The target was a winged helix-turn-helix transcriptional regulator from a Chloroflexota bacterium.

Target sequence: MDEVVRAGDLEIDLGRRLVRRRGEVIPLSRTEWLLLQYLAANAGKVMGTAEVLRAVWGPEYEDDIQHLRVWISRLRRKLAAGQGESPGVIKTMQGVGYMLDAEAPAGDR

Starting minibinder sequence: SPPPPGTAAGRAQERENEDLLDNVQHFIEELERQRQMAAQGQELPEEEEPLTVESVRGHRAFRRARRLFRRRRLSRRLARRFRRLLRRLRALQ

The predicted pose of the binder on its target:
């Protein structure tokens, strides 16, 4: 039983290792997927820069803040593709790290 | 010294080196995109890190890939790939 994380108009299917927008798969590279998966598995929690770098690229990258910034920027663009500049689902917590801002499941309003 | 090709260690080393070149390629692609934005009169979003040829060359992934290339530690296939990446970066000078 694999969980689907919902953020904005995205459905992140951790079990099938896919992300969809309105039912359409957004193609991600292996590294982009690993980065998204890590944030989605920890949705709502601020993941520290060193922690993310270690998880996705290994300990030799843990102090390479610029590396993560470039990859986060690339991932944000793919997830937001052509949607105008609505707020992105990946939030920067300045000086700390990044968080996937997941919405609560649809339920009683 | 590199592990023999065709062994499990050799295949693991080849995958590791390929991942390294993927990182290098990614940085070059981001620099290419930023140059295209500048040519179209577009500004970088505030959260994007500006890249230069120097910053890509100074990045640890690039420096490590270049070291392996100069010491002939990359497979023939990956050496050809790195040479193409170098040409792309040089075109951005």
């Amino acid at each position: 039983m694999d969980e689907v994380v919902r953020a904005g108009d995205l459905e992140i299917d951790l079990g099938r290792r896919l992300v969809r927008r309105r039912g359409e798969v957004i193609p991600l590279s292996r590294t982009e997927w690993l980065l998204l998966q890590y944030l989605a598995a920890n949705a709502g929690k601020v993941m520290g820069t060193a922690e993310v770098l270690r998880a996705v690229w290994g300990p030799e990258y843990e102090d390479d803040i610029q590396h993560l910034r470039v990859w986060i920027s690339r991932l944000r663009r793919k997830l937001a593709a052509g949607q105008g500049e609505s707020p992105g689902v990946i939030k920067t917590m300045q000086g700390v790290g990044y968080m996937l801002d997941a919405e609560a499941p649809a339920g009683d309003r | 010294s590199p592990p023999p090709p065709g062994t499990a260690a050799g295949r693991a080393q080849e995958r590791e080196n390929e991942d390294l070149l993927d990182n290098v390629q990614h940085f070059i692609e981001e620099l290419e995109r930023q140059r295209q934005m500048a040519a179209q009169g577009q500004e970088l979003p505030e959260e994007e890190e500006p890249l230069t040829v120097e910053s890509v060359r100074g990045h640890r992934a690039f420096r490590r890939a270049r070291r392996l290339f100069r010491r002939r530690r990359l497979s023939r296939r990956l050496a050809r790939r790195f040479r193409r990446l170098l040409r792309r970066l040089r075109a951005l000078q």

All structures and binding changes were computed rather than measured, and reflect a prediction model's view of each variant's interface.

The first mutant combined His26Ala, Phe27Tyr and Glu30Asn in the binder's first helix with His59Glu in a loop, and the predicted effect was negative. These substitutions removed a ring, added a hydroxyl and moved a negative charge from the helix to the loop. Neither the mutant nor the starting design could be placed reliably on the target, so there were no trustworthy contacts to compare. The starting design remained the baseline, the design on which the next mutant was built.

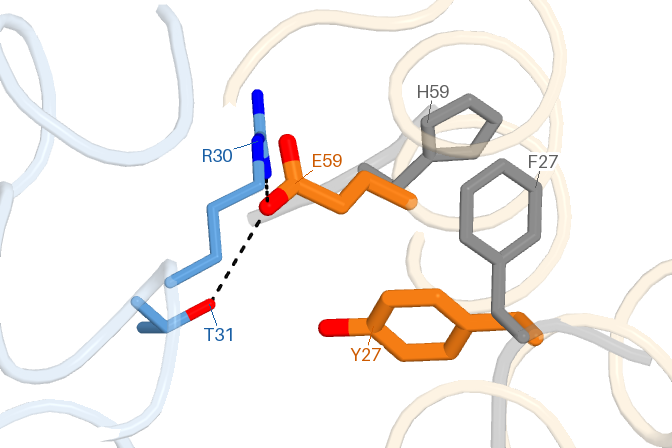
His59Glu and Phe27Tyr with target Arg30 and Thr31, the old binder overlaid on the new pose; old side chains are gray, new ones orange and target residues blue. In every panel, a dashed line is a polar contact in that particular model; the text counts only contacts that most of the models share.

Leu20Phe in the first helix, paired with Arg64Trp in the third, was predicted to be harmful. Both introduced aromatic rings, which can bury considerable surface if they meet a matching patch. The binder still had no dependable position on the target, however, and neither substitution was kept.

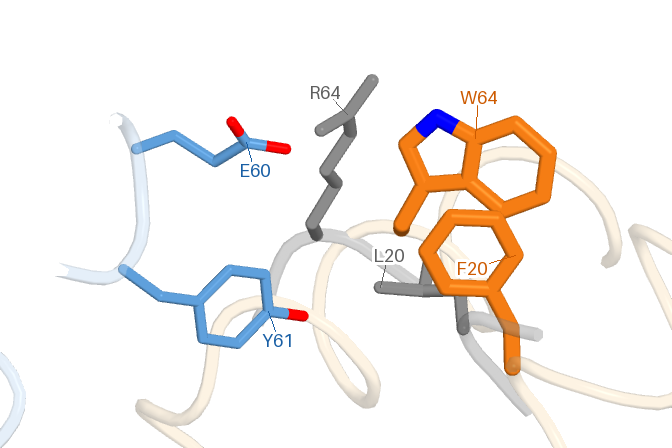
Leu20Phe and Arg64Trp, shown with target Glu60 and Tyr61.

Asn23Met and Glu30Leu, both in the first helix, gave a predicted loss. Each replaced a polar side chain with a hydrophobic one that is well suited to a helix. The added hydrophobic surface did not produce a well-defined complex, and no particular contact could be blamed.

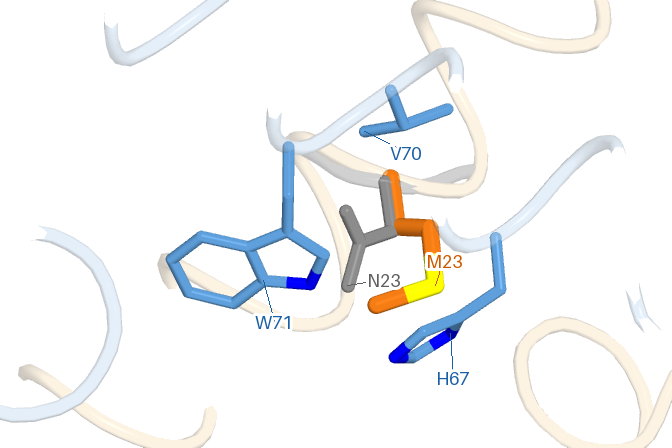
Asn23Met with target His67, Val70 and Trp71, the old binder overlaid on the new pose.

On its own, Glu30Gln was expected to hurt binding. Glutamine has nearly the shape of glutamate, so this mainly removed a negative charge from the first helix. That charge may have been useful in the starting design, but with the binder's placement uncertain before and after, this was only an inference.

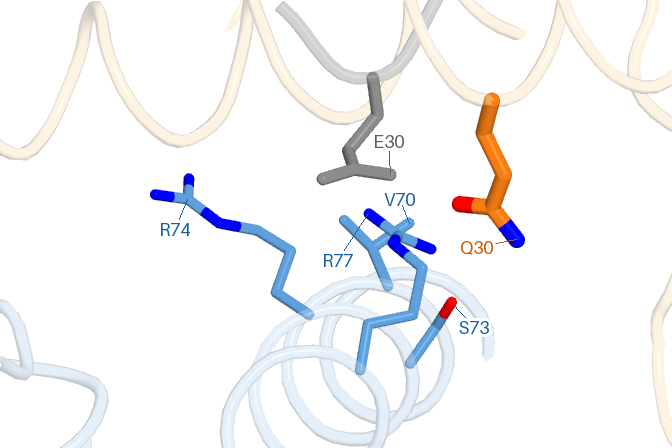
Glu30Gln, shown with target Val70, Ser73, Arg74 and Arg77.

The next mutant carried Glu30Asp and Arg33Lys, about a turn apart on the first helix, and was predicted to destabilize the complex. Both charges were preserved, but aspartate is shorter than glutamate and less favorable in helices, while lysine offers fewer hydrogen bonds than arginine. Without a reliable pose, these possible causes could not be assessed.

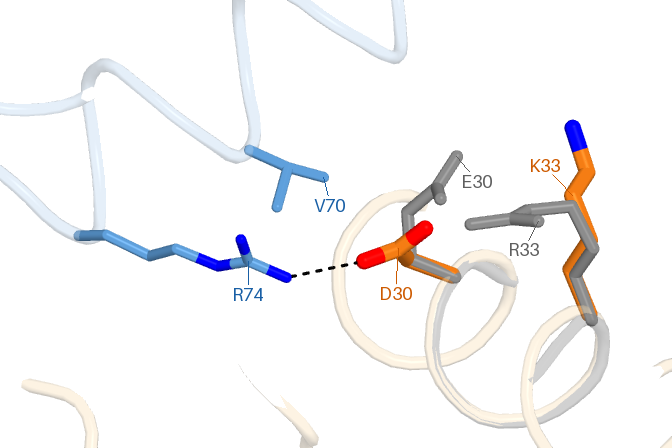
Glu30Asp and Arg33Lys with target Val70 and Arg74, the old binder overlaid on the new pose.

Phe27Asn, Glu29Ile and Glu30Gly in the first helix, together with Glu47Ile in the following loop, had a negative predicted effect. The binder gave up an aromatic ring and two acids, and the flexible glycine may have weakened its helix. Its position on the target was again unresolved, so contacts offered no explanation.

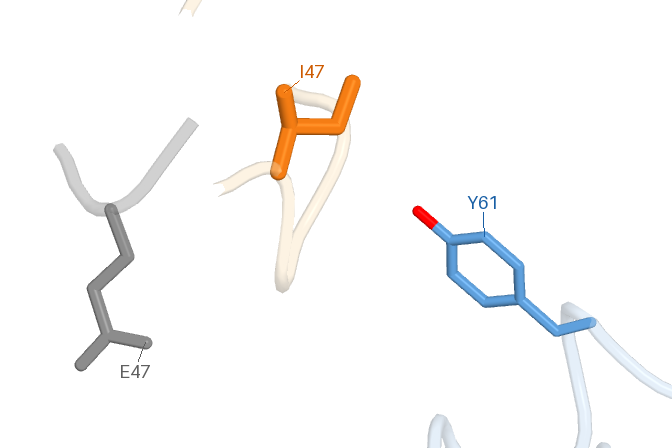
Glu47Ile with target Tyr61, the old binder overlaid on the new pose.

Glu48Arg, a charge reversal in the same loop, was predicted to be harmful. An added positive charge could be unwelcome near a target rich in arginine, although the complex was too uncertain to reveal any specific repulsion. The baseline was still the starting design.

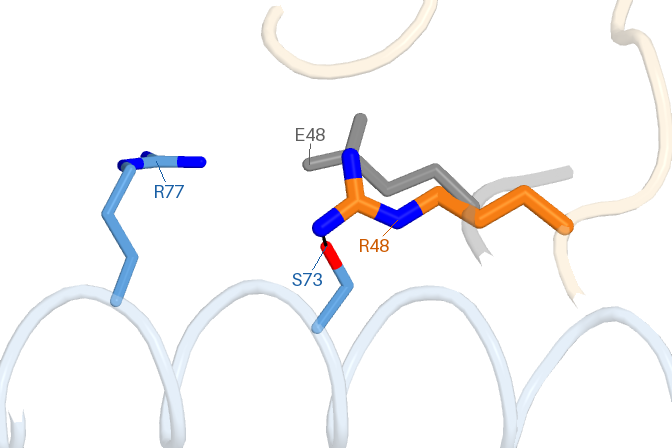
Glu48Arg, shown with target Ser73 and Arg77.

Combining Glu30Asn in the first helix with Arg60Lys in the third led to a predicted loss. One substitution turned an acid into a shorter, neutral amide, and the other exchanged a flat guanidinium group for an amine of the same charge. No convincing binding arrangement emerged to show which mattered.

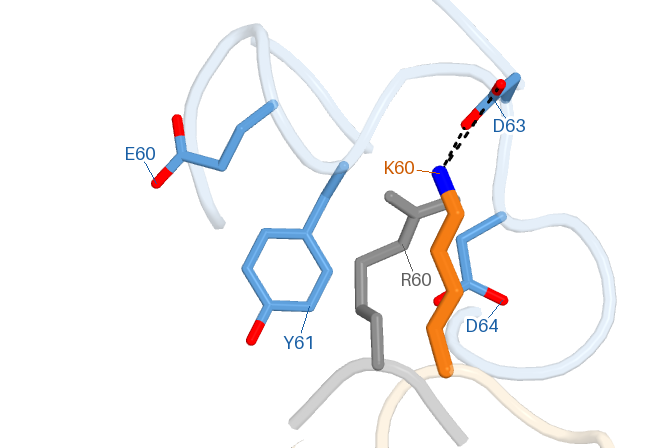
Arg60Lys, shown with target Glu60, Tyr61, Asp63 and Asp64.

Ala61Asp, in the third helix, produced a large predicted gain. With alanine here the binder had lacked a settled position, whereas the new aspartate formed a hydrogen bond with target Tyr61 and rested against it. The matching residue numbers were a coincidence.

A carboxylate is a good acceptor for a tyrosine hydroxyl, something alanine's methyl group cannot offer. Because hydrogen bonds are directional, this one plausibly helped fix the binder's orientation. The mechanism was an inference, but the gain could be assigned to Ala61Asp because nothing else had changed. This mutant became the baseline.

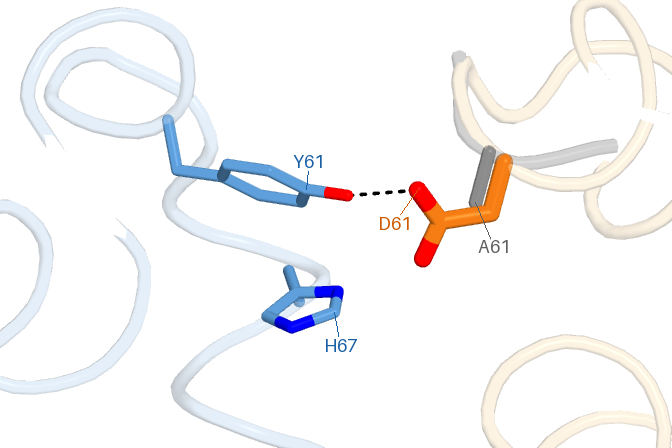
Ala61Asp, shown with target Tyr61 and His67.

Against that baseline, Glu29Asp in the first helix plus Glu48Arg in the loop had a strongly negative predicted effect. Binder Glu29 had formed a salt bridge with target Arg74, while binder Glu48 had made a hydrogen bond to target Ser73 and a salt bridge with target Arg77. The mutant could no longer be positioned with confidence. Aspartate may have been too short to reach Arg74, and the new arginine would probably have been repelled by Arg77. Their separate shares of the loss were unknown, and both were discarded.

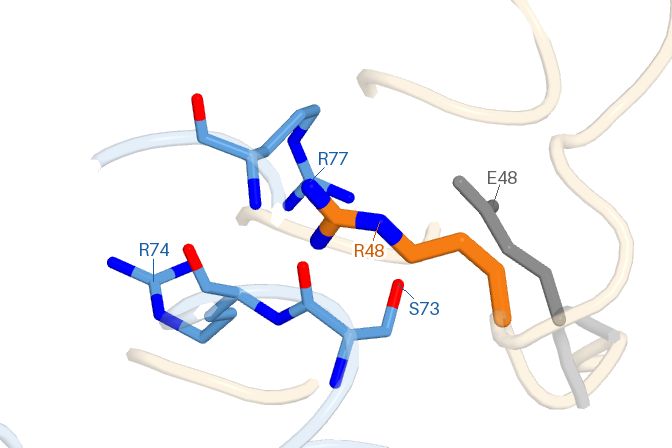
Glu48Arg with target Ser73, Arg74 and Arg77, the mutant overlaid on the earlier design's pose.

The loop substitution Glu47Val was expected to hurt. The glutamate had only grazed target Arg76, and the valine did the same, so direct contacts did not explain the result. Opposite charges attract even without a close salt bridge, and losing that pull was one possible cause. The branched valine might also have restricted the loop's shape. Glu47 was retained.

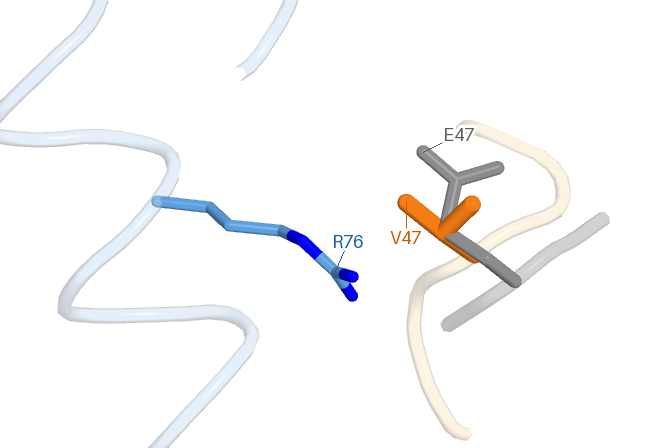
Glu47Val, shown with target Arg76.

A mutant carrying Glu29Asp, Glu48Asp, Ser55Gln and Asp61Glu was predicted to destabilize the complex severely. In the baseline, binder Glu29 and Glu48 had engaged target Arg74 and Arg77, and binder Asp61 had held target Tyr61. Ser55, in the binder's second helix, had only brushed target Gln66. After the substitutions, no reliable pose remained.

All three acidic positions kept their charge but changed in length by one methylene group. This suggested that reach mattered as well as charge, although the larger side chain at position 55 could also have contributed.

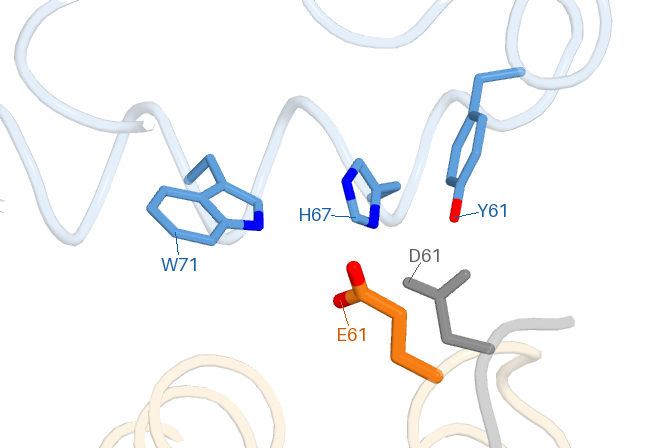
Asp61Glu, shown with target Tyr61, His67 and Trp71.

Asp22Glu and His26Ala, on neighboring turns of the first helix, were predicted to be very helpful. Binder Asp22 had made no consistent contact, whereas the longer glutamate lightly touched target Ser29, Thr31 and Trp71. Binder His26 had lain against target Trp71 and Arg74 and formed a hydrogen bond with the latter. Alanine gave up that bond but still nestled against both residues.

Contacts shifted elsewhere too. Binder Glu30 lost its salt bridge with target Arg74 and gained a hydrogen bond to target Ser73. In the loop, binder Glu48 lost its salt bridge with target Arg77, and binder Glu49 exchanged packing against target Gln66 for a backbone hydrogen bond to it. The small alanine may have let the helix settle more comfortably against the bulky target side chains, and glutamate may have improved both reach and helix stability. Neither substitution was tested alone, but together they showed that a design could lose salt bridges and still improve in prediction. Both joined Ala61Asp in the baseline.

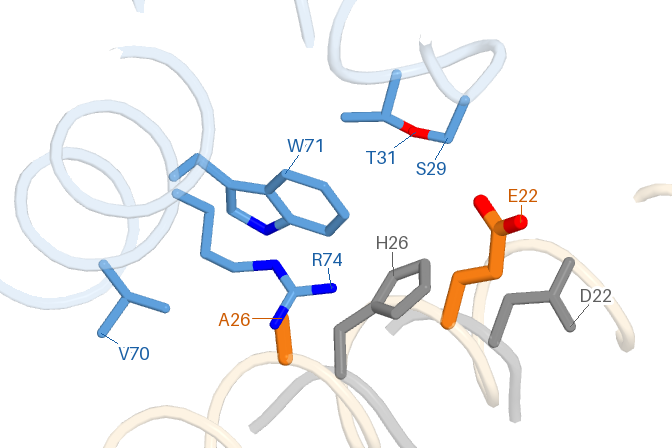
His26Ala and Asp22Glu, shown with target Ser29, Thr31, Val70, Trp71 and Arg74.

Glu22Pro, Glu29Gln and Glu30Arg in the first helix, with Leu51Met in the loop, brought a large predicted loss. Binder Glu29 had been paired with target Arg74. Binder Glu30 had sat against target Val70 and Arg74, with a hydrogen bond to Ser73 and a salt bridge to Arg77. Binder Leu51 had leaned on target Gln66, and Glu22 had made only its light contacts.

The mutant had no well-defined placement. Neutralizing one acid and reversing another beside the target's arginines probably worked against it, and proline, which lacks a backbone hydrogen-bond donor, could have distorted the helix. None of these causes was isolated.

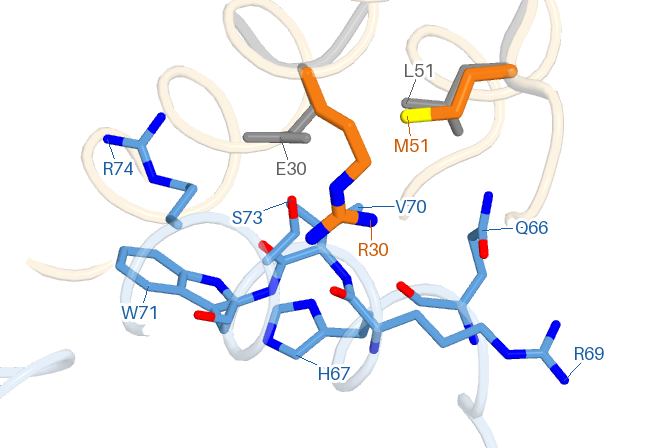
Glu30Arg and Leu51Met with target Gln66, His67, Arg69, Val70, Trp71, Ser73 and Arg74, the mutant overlaid on the earlier design's pose.

Asn23Ala, in the first helix, was predicted to be harmless, leaving binding essentially unchanged. The asparagine had rested against target His67, while alanine made only glancing contact with target His67 and Trp71. Binder Glu22 also came close to target Glu32, a like charge. The asparagine's amide therefore seemed to contribute little overall, despite lying at the interface. With no predicted benefit from the substitution, the baseline kept Asn23.

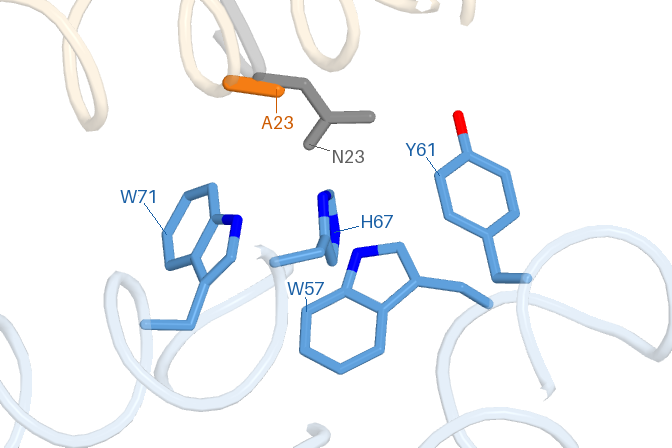
Asn23Ala, shown with target Trp57, Tyr61, His67 and Trp71.

Glu29Tyr in the first helix and Pro45Phe in the loop were expected to hurt greatly. Binder Glu29 had supplied a salt bridge to target Arg74, whereas binder Pro45 had no regular partner on the target. With both replaced, the binder's position became uncertain. Tyrosine can stack against arginine but lacks glutamate's negative charge, so the missing salt bridge was a plausible cause. Removing proline might also have loosened the loop, and the baseline stayed as it was.

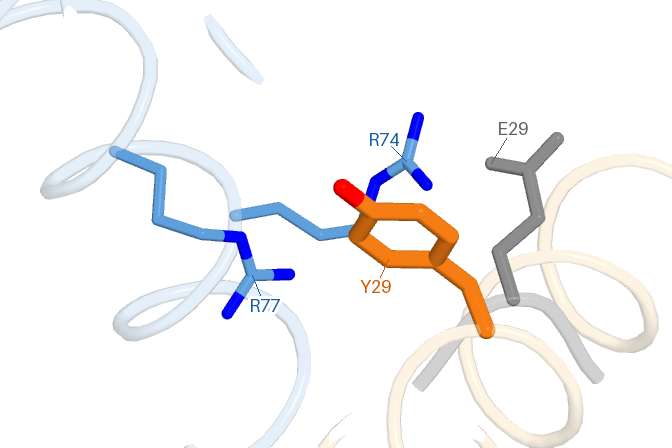
Glu29Tyr, shown with target Arg74 and Arg77.

Ala8Pro, Arg15Gln and Glu30Gln in the first helix, along with Thr52Ser in the loop, were predicted to stabilize the complex. Binder positions 8 and 52 made no lasting contact with the target before or after. Binder Arg15 had made none either, but the glutamine that replaced it lay against target Arg30, perhaps because removing a positive charge allowed a closer approach.

Binder Gln30 kept the glutamate's contact with target Val70 and its hydrogen bond to Ser73. It no longer pressed against Arg74, and it met Arg77 through a hydrogen bond in place of the salt bridge. Meanwhile, binder Glu22 gained close contact and a salt bridge with target Arg74, although it also drew near the negatively charged target Glu32. Glu30Gln alone had been predicted to be harmful in the starting design, so either its effect depended on the surrounding sequence or the other substitutions outweighed it. All four were carried forward.

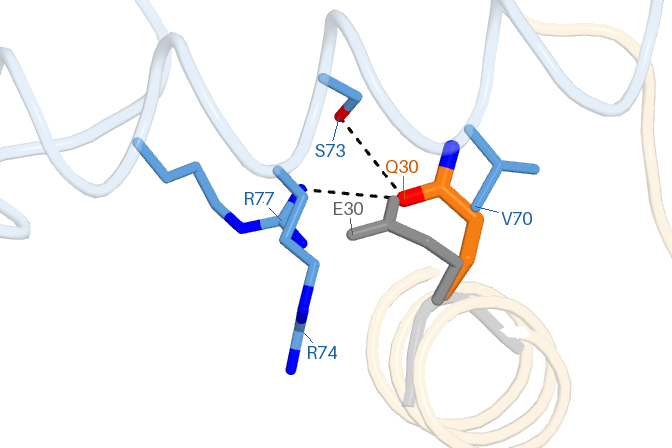
Glu30Gln, shown with target Val70, Ser73, Arg74 and Arg77.

That mutant was the best design overall, with a confidently modelled interface and a large predicted gain over the start. It carried Ala8Pro, Arg15Gln, Asp22Glu, His26Ala, Glu30Gln, Thr52Ser and Ala61Asp.

Final minibinder sequence: SPPPPGTPAGRAQEQENEDLLENVQAFIEQLERQRQMAAQGQELPEEEEPLSVESVRGHRDFRRARRLFRRRRLSRRLARRFRRLLRRLRALQ

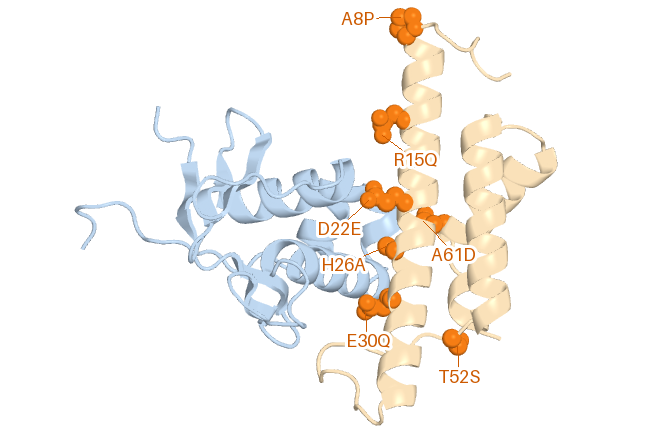
The whole final complex, with the target in pale blue, the binder in pale orange and side chains that differ from the start as orange spheres.

Taken together, the predictions favored a binder that offered a hydrogen-bond acceptor to target Tyr61 and well-placed acids to the target's arginines. Aspartate at binder position 61 had the clearest support. Beside it, binder Arg60 lay against target Tyr61 and hydrogen-bonded to the backbone of target Glu60, while binder His59 hydrogen-bonded to target Asp64. Among the other acids, binder Glu22 and Glu29 paired with target Arg74, Asp19 with Arg30, Glu47 with Arg76, and Glu49 with Arg69.

Along the first helix, the favored design had a small side chain at position 26 against target Trp71 and Arg74, and phenylalanine at 27 against target Gln66, His67 and Val70. It placed neutral glutamines at 15, beside target Arg30, and at 30, within hydrogen-bonding reach of target Ser73 and Arg77. None of these choices was shown to help on its own, and position 23 tolerated trimming to alanine.

The predictions argued against valine at binder position 47 and arginine at 48, each unfavorable as a single substitution. Less directly, because other changes came with them, they argued against replacing Glu29, placing arginine at 30 or proline at 22, and changing the length of acids that already reached their partners.